The starting design, an 80-residue minibinder, was modelled against the bacterial toxin RelG. All structures and effects on binding described here came from calculation, not experiment.

Target sequence: MAWTIKYSDTALKELKKLDKGAAREILDYLDKKIAVLDDPTTAGKGLSGKLATLWRYRVRDMRVICHIDKGEVTVLVLRVAHRSKVYDDEKQIADKAAEDVATFQKERQEENEKAEQEAGQQKTDQT

Starting design: MILRATIPAGEVEYDSDTGINIFRGKGRQAVLPAPEKDDDSVEDFARRLSKKIPSLTAEEALEIARAMVELRREYRRRNQ

The binder met the target mainly through its strands. Binder Glu13 and Asp15 formed salt bridges with the target's helical Lys16, against which Thr18 and Ile20 also rested. Binder Ile22 lay against target Leu12, Val31 against target Tyr7 and Leu27, and Gln29 hydrogen-bonded to the Tyr7 backbone. Further salt bridges joined binder Arg24 to target Asp9 and binder Lys52 to target Asp31. Each design was compared with the best so far, the incumbent.

## Design 1

G19T, Q29E and K52R altered a glycine that grazed target Lys20, the glutamine bonded to target Tyr7 and the lysine paired with target Asp31. Predicted binding was reduced. The design could not be placed reliably on the target, and no single change could be blamed.

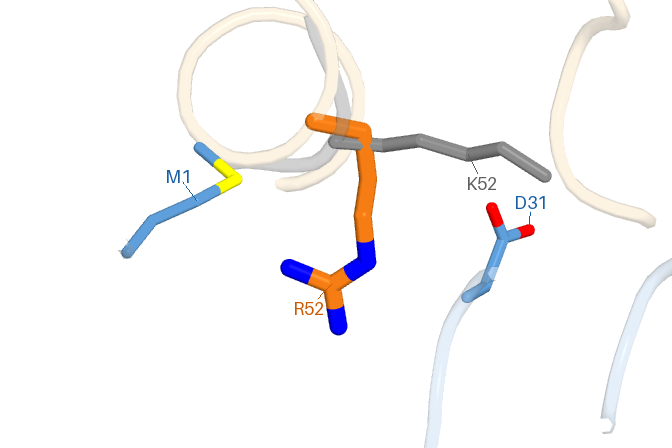
K52R, overlaid on the earlier pose near target Met1 and Asp31, with the old side chain gray, the new one orange and target residues blue. In every panel, a dashed line is a polar contact in that particular model; the description keeps to bonds found in a majority of the models.

## Design 2

G19K, I22M and R24K replaced the same glycine, the isoleucine against target Leu12 and the arginine paired with target Asp9. The combination was computed to be unfavorable. Its position on the target was uncertain, leaving no contacts to explain the result.

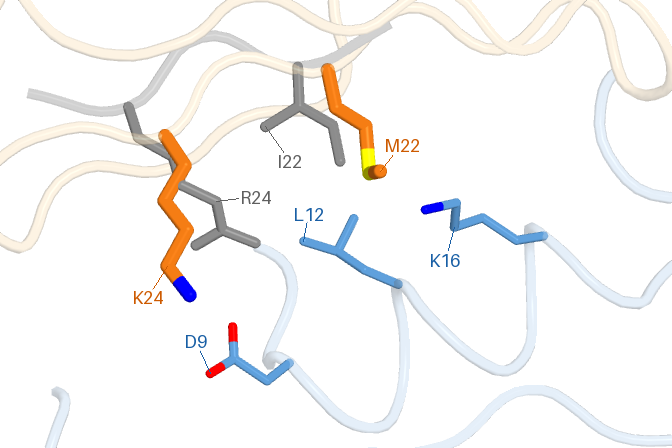
I22M and R24K with target Asp9, Leu12 and Lys16.

## Design 3

I20E placed a carboxylate on the third strand, where isoleucine had rested against target Lys16. Predicted binding fell sharply, and no dependable pose emerged. Although glutamate can pair with lysine, this site probably needed a nonpolar side chain, since burying a charge is costly.

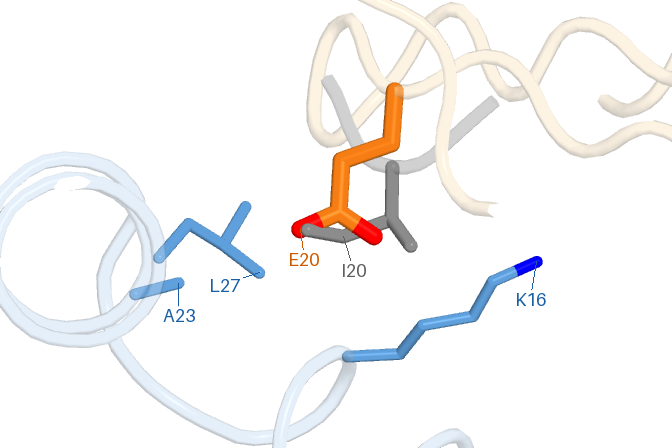
I20E, overlaid on the earlier pose, with target Lys16, Ala23 and Leu27.

## Design 4

V31L enlarged the fourth-strand residue that touched target Tyr7 and Leu27. This reduced predicted binding and left the binding mode unresolved. Hydrophobicity alone was evidently insufficient; the smaller, beta-branched valine may have better suited both the strand and the available space.

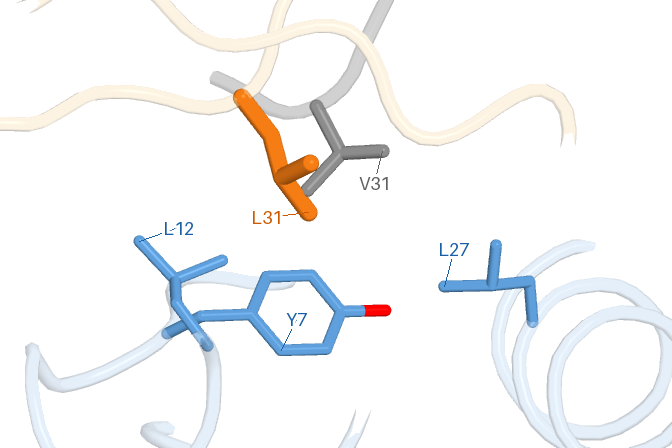
V31L with target Tyr7, Leu12 and Leu27.

## Design 5

P33Q replaced a fourth-strand proline that had no persistent target contact. Predicted binding improved greatly, and this design became the incumbent.

The pose shifted, with Gln33 lying against target Arg24 and Leu27 and hydrogen-bonding to target Asp28. Binder Ile20 moved from target Lys16 to Leu27. Binder Asp15 lost its salt bridge to Lys16, and binder Arg4 came near that like charge. Glutamine's reach and polar amide probably engaged a helical surface that proline could not, although relieving proline's backbone constraint may also have helped.

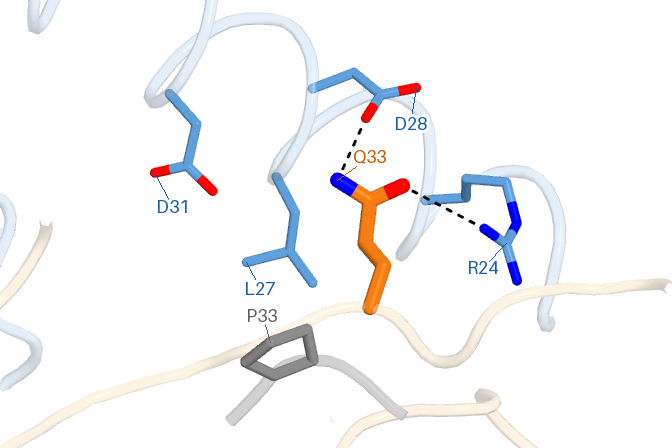
P33Q with target Arg24, Leu27, Asp28 and Asp31.

## Design 6

E13I, D15E and T18D all lay near target Lys16: Glu13 formed a salt bridge with it, Asp15 now only brushed it, and Thr18 rested against it and target Ala23. The set was computed to be strongly unfavorable.

Ile13 made no lasting contact, and Asp18 only skimmed target Leu15, Lys16 and Lys20. Glu15 gained a salt bridge to Lys16, and binder Arg4 no longer approached that lysine. These gains apparently did not offset the losses at positions 13 and 18.

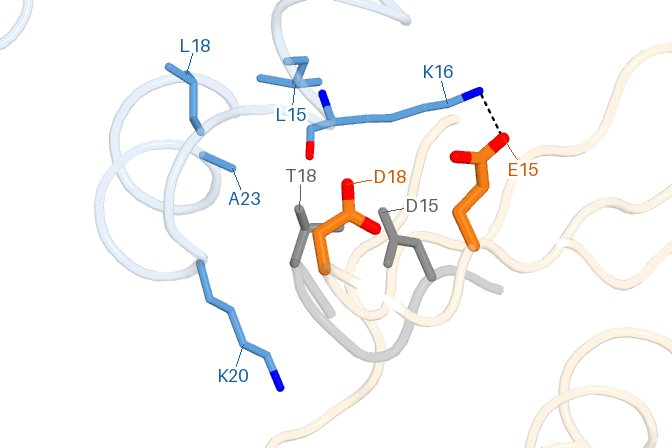
T18D and D15E with target Leu15, Lys16, Leu18, Lys20 and Ala23.

## Design 7

K26R exchanged a loop lysine in marginal contact with target Glu111. Predicted binding was essentially unchanged, and the incumbent stayed. Arginine made the same faint contact, as might be expected of a charge-preserving change at the periphery.

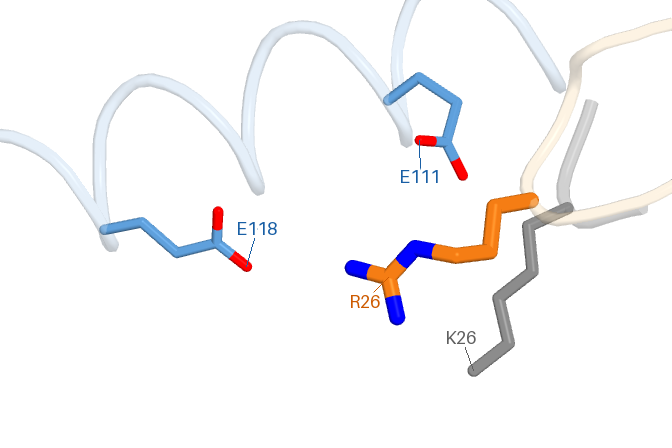
K26R with target Glu111 and Glu118.

## Design 8

E13V, Q29H and V31R replaced the acidic partner of target Lys16, the glutamine lying along target Lys6 and Tyr7, and the valine against target Tyr7 and Leu27. A large reduction in predicted binding followed, with no reliable placement. Losing a salt bridge and forcing arginine onto a hydrophobic patch were both plausible causes.

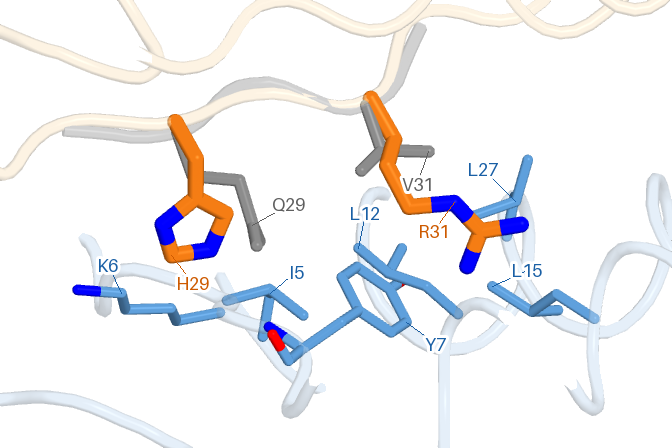
Q29H and V31R, overlaid on the earlier pose, with target Ile5, Lys6, Tyr7, Leu12, Leu15 and Leu27.

## Design 9

K52E reversed the charge of the first-helix residue that formed a salt bridge with target Asp31. The change was computed to be highly unfavorable. Glu52 remained close to Asp31, so an attraction had probably become a repulsion.

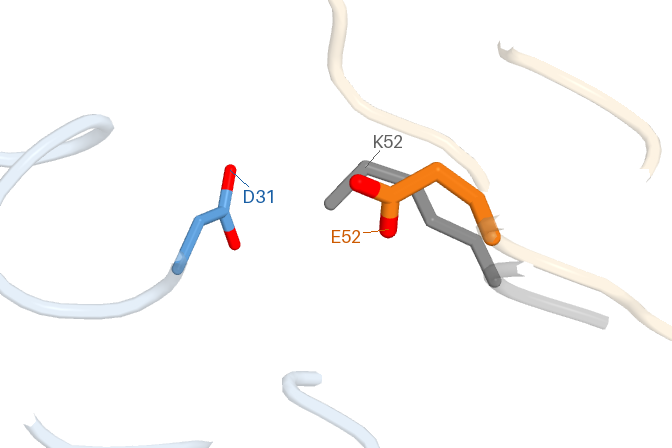
K52E with target Asp31.

## Design 10

E13R, K26H and A34I altered the glutamate paired with target Lys16, the lysine near target Glu111 and a loop alanine with a backbone hydrogen bond to target Arg24. Predicted binding was much reduced.

Arg13 set a positive charge beside Lys16, although binder Arg4 was no longer close to it. His26 still grazed Glu111, while Ile34 lost the hydrogen bond and scarcely reached Arg24. The charge reversal and the lost bond may both have contributed.

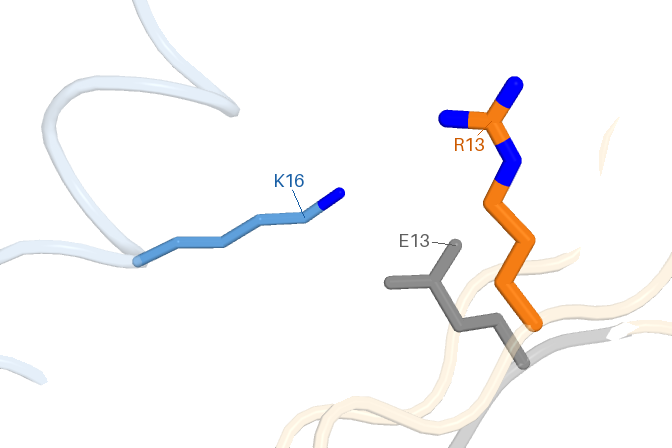
E13R with target Lys16.

## Design 11

I2T, R24T and K37S were made together. Of the old residues, only Arg24 had a steady target contact, its salt bridge with Asp9. Predicted binding improved, and all three changes were carried forward.

None of the new side chains engaged the target consistently, though binder Asp15 settled against target Lys16. The Asp9 bridge was thus dispensable in this context, but the contacts did not clearly explain the gain.

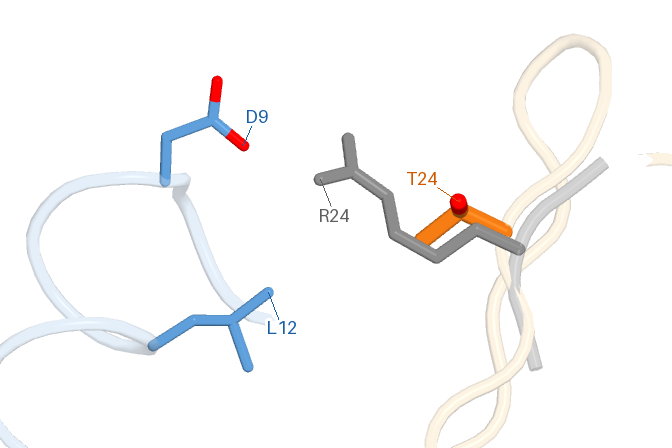
R24T with target Asp9 and Leu12.

## Design 12

D15E, Q29R and E36L changed the aspartate against target Lys16, the glutamine along target Lys6 and Tyr7, and a loop glutamate paired with target Arg24. Together they greatly reduced predicted binding, and the pose became uncertain. Leucine could not maintain the salt bridge, and arginine may have been repelled by Lys6, but neither effect was isolated.

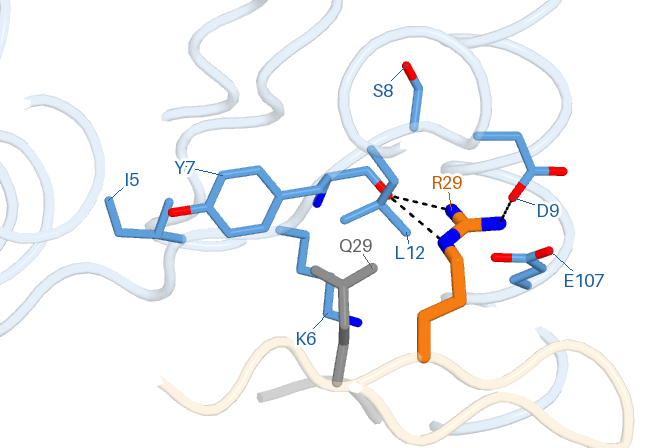
Q29R with target Ile5, Lys6, Tyr7, Ser8, Asp9, Leu12 and Glu107.

## Design 13

A58P introduced proline into the second helix, where alanine had no regular target contact. The computed effect was about neutral, and the change was not kept. Proline also stayed clear of the target, which probably explained the tolerance.

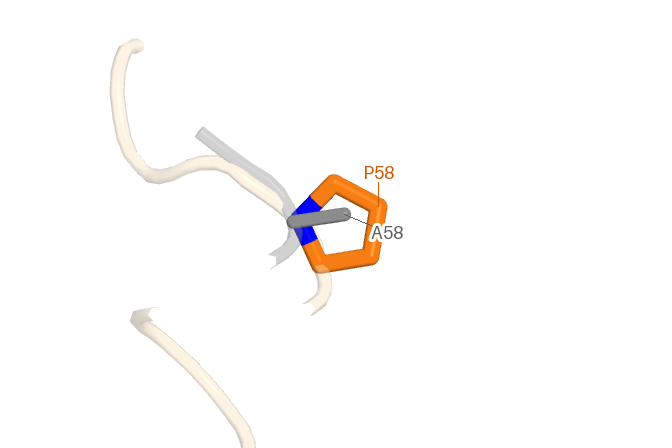
A58P, with no target residue close enough to be drawn.

## Design 14

G19L, N21L and D38N replaced the glycine that grazed target Lys20 and two residues without sustained target contacts. The set was computed to be favorable and gave the new incumbent.

Leu19 lay against Lys20, whereas Leu21 and Asn38 remained unengaged, and binder Val31 lost contact with target Leu27. Leucine covering the lysine's aliphatic stem was a plausible source of the gain, though it was not tested alone.

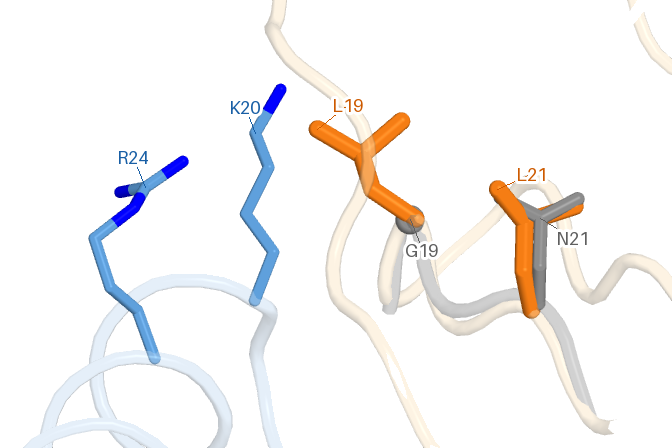
G19L and N21L with target Lys20 and Arg24.

## Design 15

T18R, Q29Y and V31W put larger side chains where threonine touched target Lys16 and Ala23, glutamine touched target Lys6 and Tyr7, and valine touched Tyr7. Predicted binding dropped steeply, and no trustworthy arrangement was found. Aromatic bulk may have crowded Tyr7, and arginine may have been poorly suited to a lysine-rich stretch of the target.

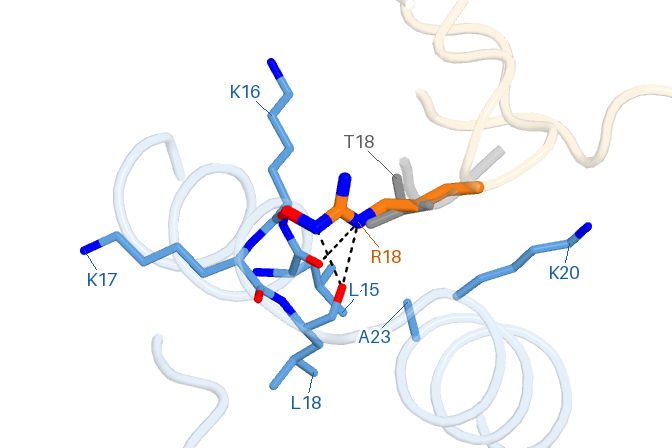
T18R with target Leu15, Lys16, Lys17, Leu18, Lys20 and Ala23.

## Design 16

Q29S shortened the residue that lay along target Lys6 and Tyr7 and hydrogen-bonded to the Tyr7 backbone. This change alone greatly reduced predicted binding.

Ser29 lost the hydrogen bond and only brushed both residues. Binder Ile20 left target Leu27 while Val31 returned to it, and binder Gln33 gained hydrogen bonds to target Asp28 and the Arg24 backbone. Serine was probably too short to anchor the target strand, and the other gains did not compensate.

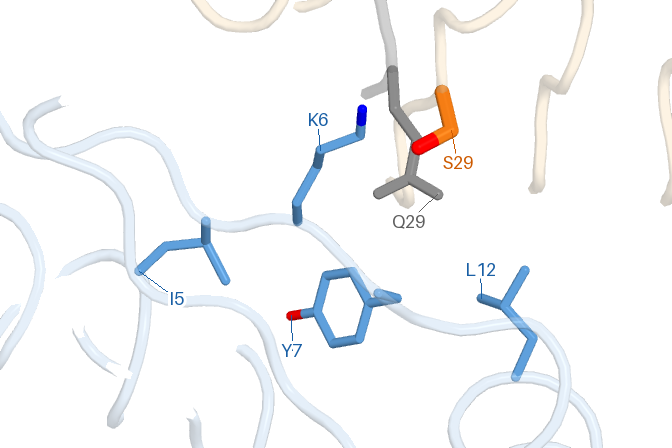
Q29S with target Ile5, Lys6, Tyr7 and Leu12.

## Final design

Design 14 was the best overall, carrying I2T, G19L, N21L, R24T, P33Q, K37S and D38N. Its interface was modelled with confidence, and its predicted binding was greatly improved over the start.

Final sequence: MTLRATIPAGEVEYDSDTLILIFTGKGRQAVLQAPESNDDSVEDFARRLSKKIPSLTAEEALEIARAMVELRREYRRRNQ

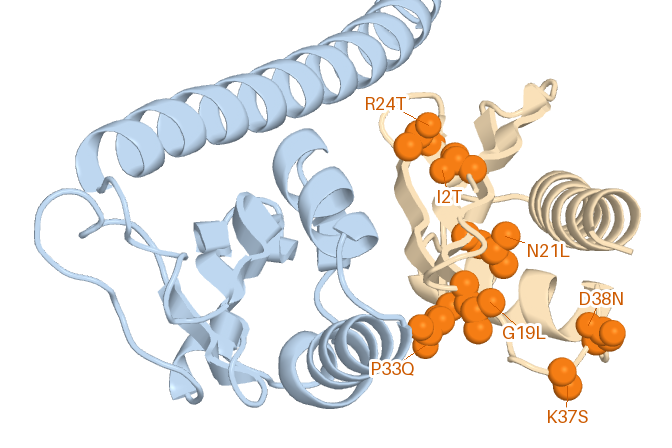
The final complex, with the target pale blue, the binder pale orange and the side chains that differ from the start as orange spheres.

## What the predictions favored

The predictions favored a nonpolar center, with binder Ile20 against target Leu15 and Leu27, Ile22 against target Leu12, and a compact Val31 against target Tyr7. Glutamines flanked it. Gln29 followed target Lys6 and Tyr7 and bonded to the Tyr7 backbone. Gln33, the only favorable change tested alone, finally lay against target Arg24 and Leu27, hydrogen-bonding to Arg24 and the Lys20 backbone.

Complementary charges surrounded these contacts: binder Lys52 with target Asp31, Glu13 with target Lys16, and Glu36 with target Lys20 and Arg24. Binder Asp15 and Thr18 rested against Lys16, and Leu19 against Lys20. Of these residues, only Lys52 was changed in isolation, so support for the others was weaker.

Single changes argued against an acid at binder position 20 or 52, leucine at 31 and serine at 29. Combined changes suggested, less firmly, avoiding bulky residues at 29 and 31 and removal of the acid at 13. The changes tested alone at peripheral positions 26 and 58 offered no predicted benefit.